Q: What is the target, and where does the binder sit on it?

A: It is an isochorismatase-like domain-containing protein, possibly just one domain of it. A nanobody sits across a patch of helices, a short strand and loops, where hydrophobic side chains mix with charged ones.

Q: The target sequence is: MSFEAGGYGEIGIGWGKRPAVIVVDFQLAFTDPAYALGQSAHIHAAVDRTAALLAFARANSVPVASCRTAWCGEKDMILWKATGVRDGMFHGDRPTQMDPRVFDPAYDVNFVKAGPSIFFGTPLVSYLIKAQVDTVIVTGCTTSGCVRASIIDCFSYGFRTIVPEDCVGDMGIEAHRANLLDVGRRYADVVDAEACLSEIRKLTAS

The starting nanobody, numbered sequentially along its chain, is: DVQLQASGGGSVQAGGSLRLSCVASQNISDIVFMGWYRQVPGSQRERVALINSGGTYYAGSVEGRFTISRDNAKNSIYLQMNNLKPEDSAVYYCRALYLDTYWGQGTQVTVSS

Here is the predicted structure of the unmutated complex.
């Protein structure tokens, strides 16, 4: 049986009235080419597109929340299979800092997380409820990793989940594409950044 | 792999209309989204319209004048372009986002004053 025969992707999630943008792990470990994991051109392009989306979102009073991954040390590091994240990812280390292109500390709310999802073990849901958010635009890296986990949690908490394909990035384009296909069939509407700008403009004009 | 065939371009006077078609080689209901892009020589392609199961989205410069639609039975998307302006002159490409990004061959639209 194919996905089409099962009705996967047949209907969309759509937009509500109060969007927010979340930014998953656009931190220097993954965006600064001085670091082993910071050399993906795909992630760099996604950072630039996300920066433009965030500037527009902030100018229109849209809530922005972001996260970065860090641990206290080996004792609280989860059983991470990617050896490239085992070093330099402790609180206070430069690789745990947000990329300045996507972070405005005067406006954005920022959470430190120890697991893949921005929702896991953070106050993000409380912040979104307080802000009366019903629609969440998910950006960040990697599409197949922390972004994927965050999309599933976002959907599971009942938010309308929107993923601009040019605001998420990965180490592998095949993994990026497969994960967008999977989430677009089940959990989220996959669009581009320009669609997000358009919808924010409509909502803030009325 | 997805093969995309775009057609329907041509020349028209300002204020006129054209309808572009793009036929996909596979079931478009399984594609993440499809869209129309346009390019003038020396510039990057810009997104004109996008359609998925959740709705339709347009560039600000064409909103209210262009309408994207889909026909799942014909594996096709369309772009109805009304009230055309000389600034709309470009090569128009259809795009499908699936397991990769796929582009159709361009179709020329020329709008004369």
């Amino acid at each position: 049986m194919s996905f089409e025969a099962g009705g996967y992707g047949e209907i969309g999630i759509g937009w509500g009235k109060r969007p927010a943008v979340i930014v998953v792990d656009f931190q220097l470990a993954f965006t600064d080419p001085a670091y082993a994991l910071g050399q993906s051109a795909h992630i760099h392009a996604a950072v630039d597109r996300t920066a433009a989306l965030l500037a527009f979102a902030r100018a229109n009073s849209v809530p922005v929340a972001s996260c970065r991954t860090a641990w206290c040390g080996e004792k609280d590091m989860i059983l991470w299979k990617a050896t490239g994240v085992r070093d330099g990812m402790f609180h206070g280390d430069r690789p745990t800092q947000m990329d300045p292109r996507v972070f405005d500390p005067a406006y954005d709310v920022n959470f430190v997380k120890a697991g893949p999802s921005i929702f896991f073990g953070t106050p993000l849901v409380s912040y979104l409820i307080k802000a009366q958010v019903d629609t969440v635009i998910v950006t960040g890296c990697t599409t197949s990793g922390c972004v994927r986990a965050s999309i599933i949690d976002c959907f599971s908490y009942g938010f309308r989940t929107i993923v601009p394909e040019d605001c998420v990035g990965d180490m592998g384009i095949e993994a990026h594409r497969a994960n967008l296909l999977d989430v677009g069939r089940r959990y989220a509407d996959v669009v581009d950044a320009e669609a997000c700008l358009s919808e924010i403009r409509k909502l803030t004009a009325s | 792999d997805v093969q995309l065939q775009a057609s329907g371009g041509g020349s028209v006077q300002a204020g006129g209309s054209l309808r572009l078609s793009c036929v996909a080689s596979q079931n478009i209901s399984d594609i993440v989204f499809m869209g129309w892009y346009r390019q003038v020589p020396g510039s990057q392609r810009e997104r004109v319209a996008l359609i998925n199961s959740g709705g339709t989205y347009y560039a600000g410069s064409v909103e209210g004048r262009f309408t994207i639609s889909r026909d799942n039975a014909k594996n096709s998307i369309y772009l109805q372009m009304n009230n055309l302006k000389p600034e709309d002159s470009a090569v128009y490409y259809c795009r499908a986002l699936y397991l990769d990004t796929y582009w159709g061959q361009g179709t020329q639209v020329t709008v004369s004053s």

How is it judged, and what does it touch?

A: All structures and binding outcomes here are computed, with no laboratory measurement. The binder's Phe33, Leu50 and Tyr57 gather around target Val191, while its CDR3 leans on target Leu181. Binder Asp30, Arg47, Glu63 and Arg95 form salt bridges with target Arg185, Asp192, Lys202 and Glu165, respectively. Each mutant is compared with the working design, the best so far.

Q: What does Leu50Phe/Thr101Ser do to the nanobody?

A: It underperforms in silico. Leu50 in CDR2 rests against target Val191 and Asp192, while Thr101 in CDR3 grazes target Arg177. The mutant cannot be placed reliably, so its contacts are unknown. A rigid ring may crowd the leucine's spot, but either mutation could be responsible.

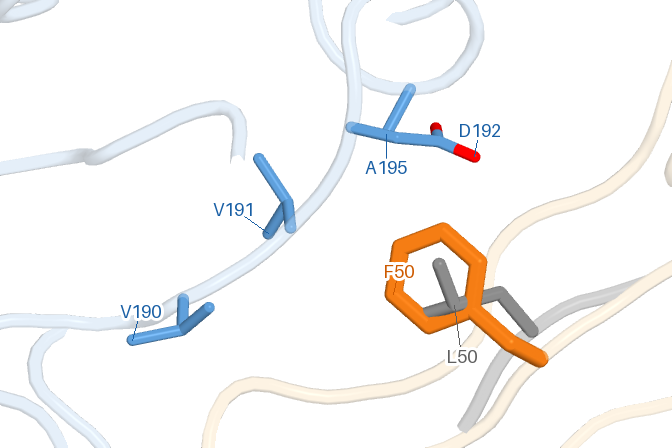
Leu50Phe near target Val191 and Asp192, with the old side chain gray, the new one orange and target residues blue. Dashes in these pictures mark polar contacts in a single prediction; some don't hold up in repeat predictions, and the text doesn't count them.

Q: And Tyr57Arg?

A: This is predicted to be deleterious. In CDR2, Tyr57 hydrogen-bonds to target Trp15 and lies against Val191, Ala195 and Glu199. No dependable pose emerges with arginine, which could in principle pair with the glutamate but probably replaces the phenol ring poorly.

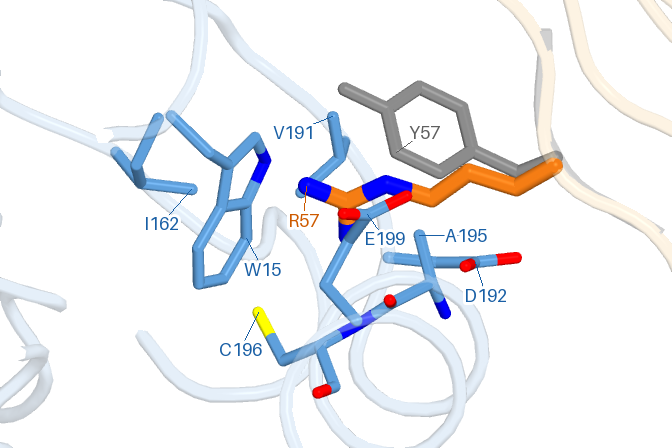
Tyr57Arg laid onto the earlier pose, near target Trp15, Val191, Ala195 and Glu199.

Q: How does Asp30Gln/Gly54Asn fare?

A: It is less likely to bind, by the model, and its placement is uncertain. Glutamine lacks the charge that CDR1's Asp30 uses to pair with target Arg185. Asparagine adds bulk in CDR2, where Gly54 skims target Gly12 and Asp189. Either could hurt.

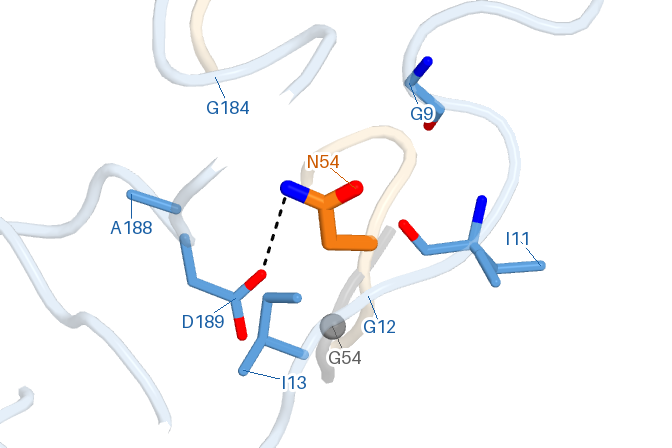
Gly54Asn near target Gly12 and Asp189.

Q: What about Tyr58Arg/Arg95Ser?

A: The pair underperforms in silico, with no trustworthy pose. Tyr58 in CDR2 bonds to target Ser198 through its backbone, which arginine could also do. Serine cannot reproduce the salt bridge from CDR3's Arg95 to target Glu165, making it the likelier, though unproven, cause.

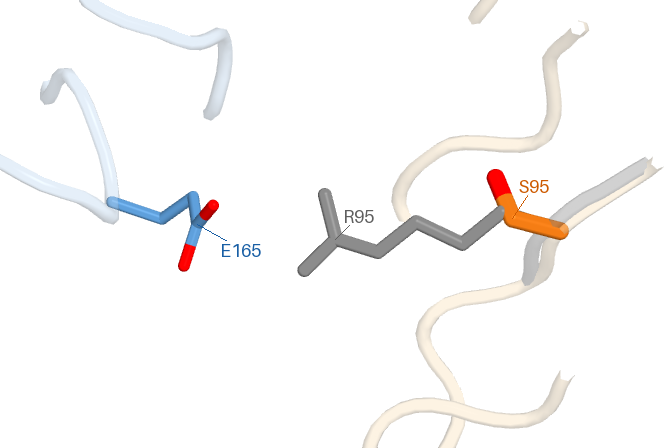
Arg95Ser laid onto the earlier pose, beside target Glu165.

Q: What happens with Leu99Tyr/Thr101Val?

A: It outperforms in silico and becomes the working design. Tyr99 keeps the leucine's contact with target Leu181 and adds a hydrogen bond to Arg185. Val101 settles against target Arg177, which threonine only brushed, perhaps because an arginine's stem suits a nonpolar neighbour. Binder Val32 also gains target Gly184 and Arg185, while Leu97 trades target Glu165 for Leu180. The two CDR3 mutations share the credit.

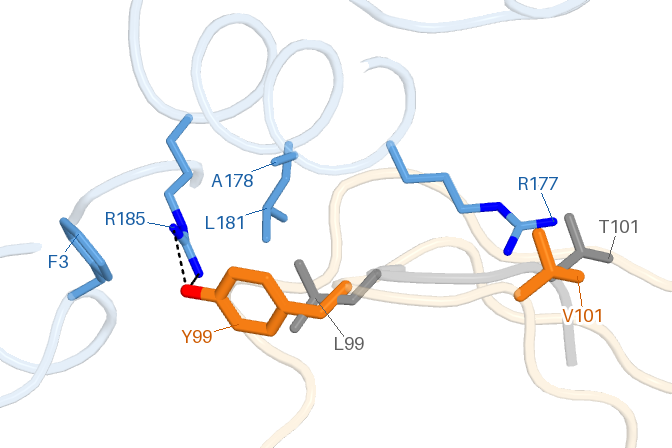
Leu99Tyr/Thr101Val near target Arg177, Leu181 and Arg185.

Q: And Phe33Tyr/Asn52Ser?

A: This is predicted to be beneficial, and both mutations are carried forward. Tyr33 in CDR1 retains the ring's contacts with target Glu165, Val190 and Val191, and adds a hydrogen bond to Glu165. Ser52 in CDR2 bonds to the target's Val190 backbone, as asparagine did. Binder Val32 loses target Leu181, and Ser53 loses a backbone bond to target Gly12. The added hydroxyl plausibly helps, though it is not tested alone.

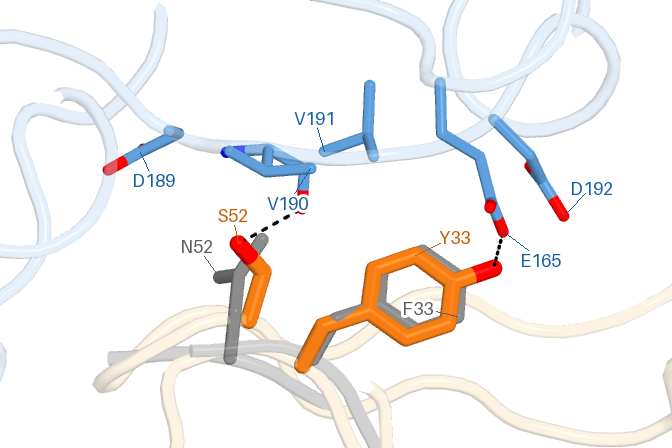
Phe33Tyr/Asn52Ser beside target Glu165, Val190 and Val191.

Q: What does Ser29Asn do?

A: It is far less likely to bind, by the model. Ser29 in CDR1 only brushes target Glu4, Tyr8 and Gly9, and asparagine still brushes the latter two. Nearby, binder Asn27 loses its hydrogen bond to target Glu4, Asp30 leaves Phe3 and Val32 leaves Gly184. Val32 and Ser53 gain other contacts, so these shifts do not clearly explain so large a drop.

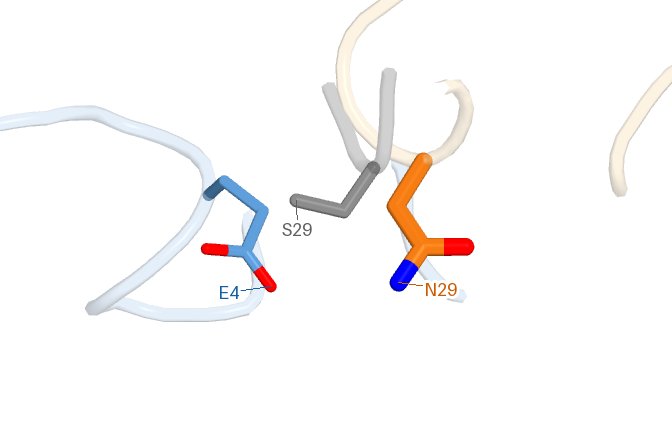
Ser29Asn beside target Glu4.

Q: How about Tyr57Trp/Ala59Arg?

A: The prediction is strongly deleterious, with no reliable placement. Tryptophan is bulkier than Tyr57 and lacks the hydroxyl suited to bonding with target Trp15. Arginine puts a long, charged chain where Ala59 in CDR2 grazes target Glu194. Their effects cannot be separated.

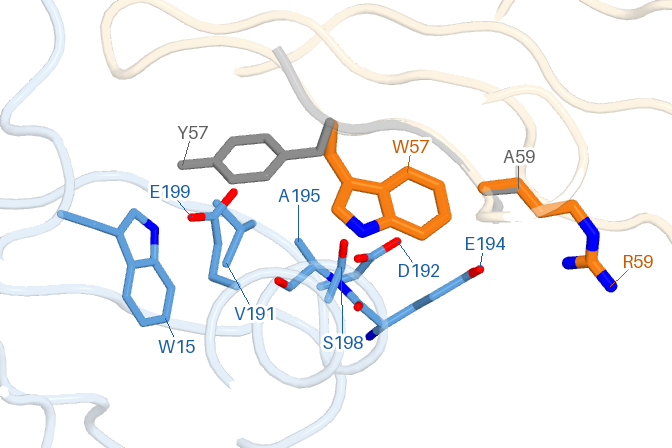
Tyr57Trp/Ala59Arg laid onto the earlier pose, near target Trp15, Val191 and Glu194.

Q: And Arg95Lys/Leu97Ser?

A: It underperforms by a wide margin in silico, and its pose is unresolved. Lysine keeps the charge facing target Glu165 but has less reach and fewer hydrogen-bond donors. Serine removes a hydrophobic CDR3 side chain lying loosely near target Glu165, Arg177, Leu180 and Val190. Either loss could matter.

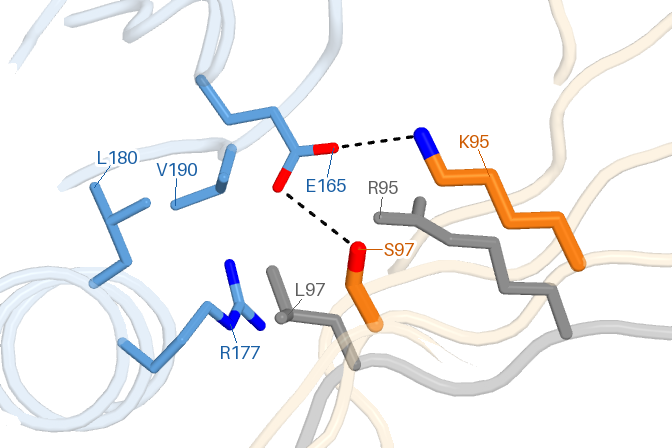
Arg95Lys/Leu97Ser near target Glu165, Arg177, Leu180 and Val190.

Q: What of Tyr33Phe/Leu97Ser?

A: By the model, it is much less likely to bind and has no convincing pose. Phenylalanine gives up the hydrogen bond to target Glu165. Both mutants carrying Ser97 fare poorly, hinting that the leucine matters despite its light contacts, but each has a second mutation.

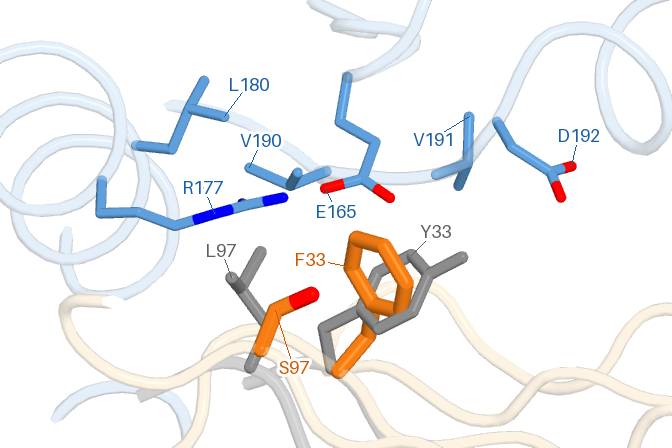
Tyr33Phe/Leu97Ser near target Glu165, Leu180, Val190 and Val191.

Q: What does Gly55Arg do?

A: It outperforms in silico and joins the working design. Gly55 in CDR2 has no lasting target contact, whereas arginine lies along target Gly12 and Gly14. Binder Ser53 regains its backbone bond to Gly12, although Asn27 and Asp30 lose contact with target Glu4 and Phe3. No new salt bridge appears, so the gain probably comes from covering the glycine-rich loop.

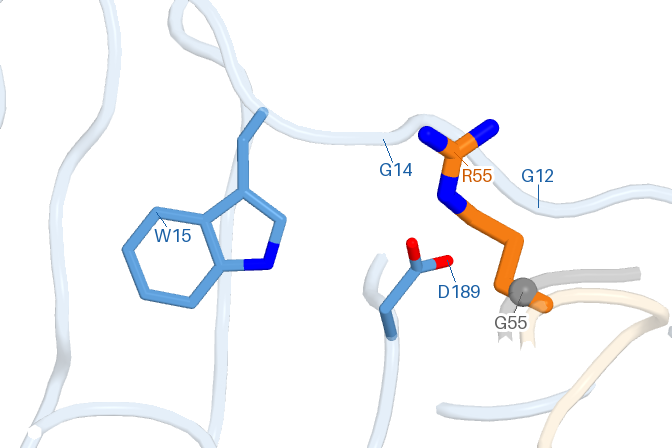
Gly55Arg beside target Gly12 and Gly14.

Q: How does Ile31Phe/Ser53Phe compare?

A: It is predicted to be highly deleterious. Position 31 in CDR1 makes no consistent target contact either way. In CDR2, Phe53 keeps the backbone bond to target Gly12 but exchanges serine's hydrogen bond to the Gly9 backbone for contacts with Gly9, Gly184 and Asp189. Binder Asp30 loses its salt bridge, and Val32 moves from target Gly184 and Arg185 to Leu181 and Val190, suggesting that CDR1 is displaced.

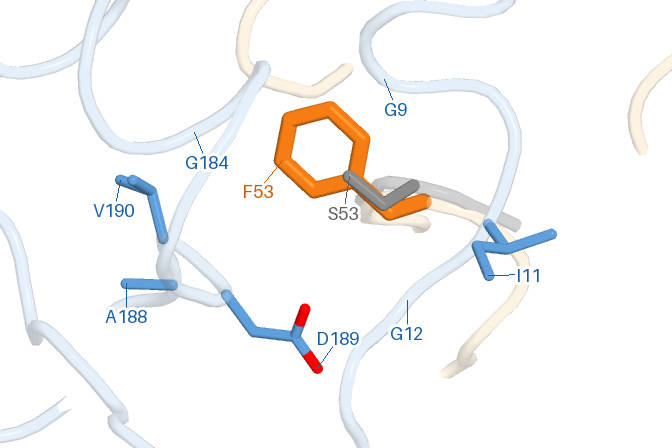
Ser53Phe near target Gly9, Gly12, Gly184 and Asp189.

Q: And Ser29Asn/Gly54Thr?

A: This mutant greatly underperforms in silico. Asn29 touches target Glu4, as serine now does. Gly54 only skims target Glu10, while threonine hydrogen-bonds to the Gly12 backbone. However, binder Ser53 and Arg55 both lose their hold on Gly12, possibly a poor exchange.

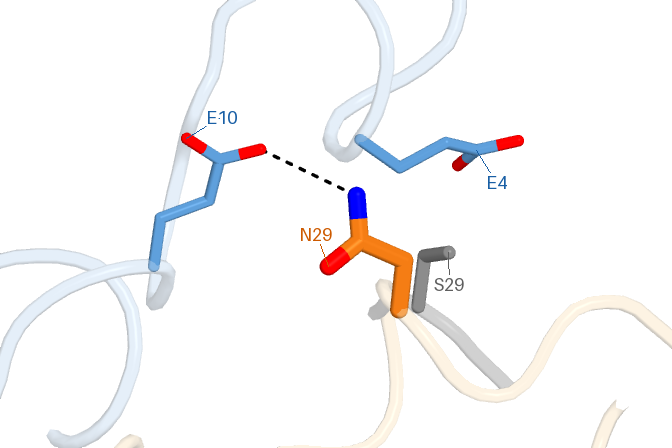
Ser29Asn near target Glu4 and Glu10.

Q: What about Leu50Met/Tyr57Phe?

A: Binding is far less likely, by the model, and the mutant cannot be placed with confidence. Methionine puts a more flexible chain where Leu50 meets target Val191, and phenylalanine cannot make Tyr57's hydrogen bond to target Trp15. That hydroxyl may matter, but its removal is not isolated here.

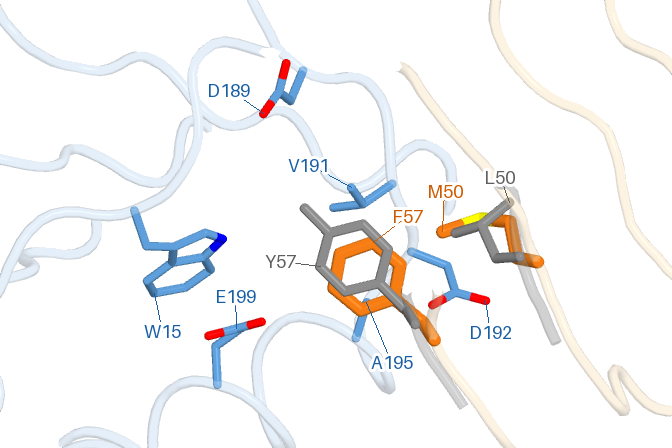
Leu50Met/Tyr57Phe near target Trp15, Val191 and Ala195.

Q: How does Ser29Asn/Ser53Phe do?

A: The predicted effect is strongly deleterious. Asn29 adds a hydrogen bond to target Glu4, while Phe53 again swaps the bond to target Gly9 for contacts with Gly9, Gly184 and Asp189. Binder Val32 gains target Leu181, but Tyr99 loses its bond to Arg185. Added contacts need not mean a better fit.

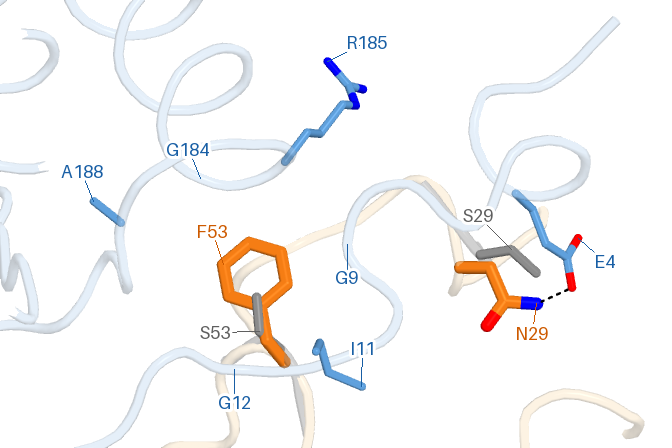
Ser29Asn/Ser53Phe near target Glu4, Gly9 and Gly184.

Q: And Ser53Phe alone?

A: It underperforms heavily in silico. The ring presses against target Gly9, Ile11 and Gly184, the hydrogen bonds to Gly9 and Gly12 both disappear, and binder Val32 leaves target Arg185. Every Phe53 mutant loses the Gly9 bond and some contact with Arg185, suggesting that this spot needs something small and polar.

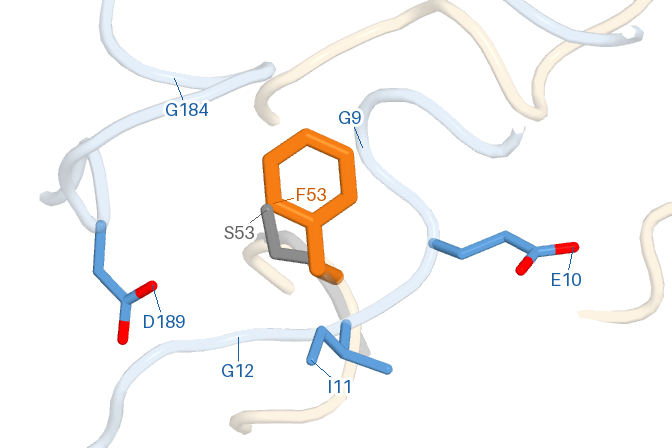
Ser53Phe near target Gly9, Ile11, Gly12 and Gly184.

Q: What about Gly54Thr alone?

A: It is predicted to be deleterious. Where glycine grazes target Glu10, threonine again bonds to the Gly12 backbone, and binder Ser53 loses its own bond there. Together with the Asn54 mutant, this suggests that the turn prefers glycine's small size or flexibility.

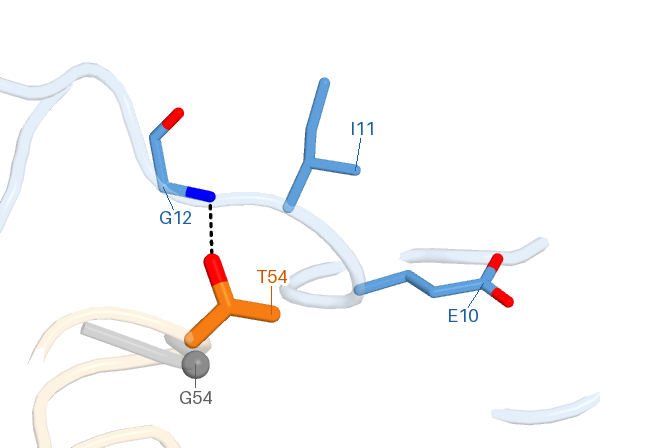
Gly54Thr near target Glu10, Ile11 and Gly12.

Q: Which design is best overall?

A: The one carrying Phe33Tyr/Asn52Ser/Gly55Arg/Leu99Tyr/Thr101Val. It far outperforms the start in silico, although confidence in its predicted interface is only moderate.

Its sequence is: DVQLQASGGGSVQAGGSLRLSCVASQNISDIVYMGWYRQVPGSQRERVALISSGRTYYAGSVEGRFTISRDNAKNSIYLQMNNLKPEDSAVYYCRALYYDVYWGQGTQVTVSS

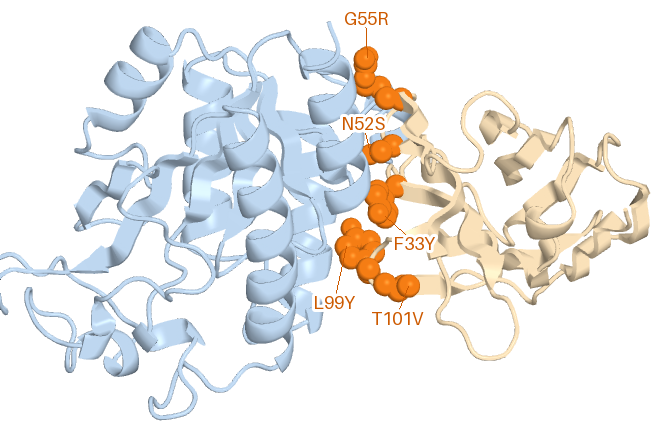
The final complex, with the target pale blue, the binder pale orange and side chains that differ from the start as orange spheres.

Q: So what does this target want from a binder?

A: The predictions favor tyrosines that both pack and hydrogen-bond: binder Tyr33 at target Glu165 and Val191, Tyr57 at Trp15 and Val191, and Tyr99 at Leu181 and Arg185. Binder Val32, Leu50, Leu97, Tyr98 and Val101 supply nonpolar contact. Charges are matched, with binder Asp30, Arg47, Glu63, Arg95 and Asp100 facing target Arg185, Asp192, Lys202, Glu165 and Arg177, though none is tested alone.

In CDR2, the predictions favor small polar residues at 52 and 53 that bond to the target's backbone, glycine at 54, and arginine at 55 along the target's glycine-rich loop. The clearest things to avoid in the binder are Asn29, Phe53, Thr54 and Arg57, each predicted to be deleterious by itself. Paired mutations also caution against shrinking Leu97 or replacing Leu50 or Arg95.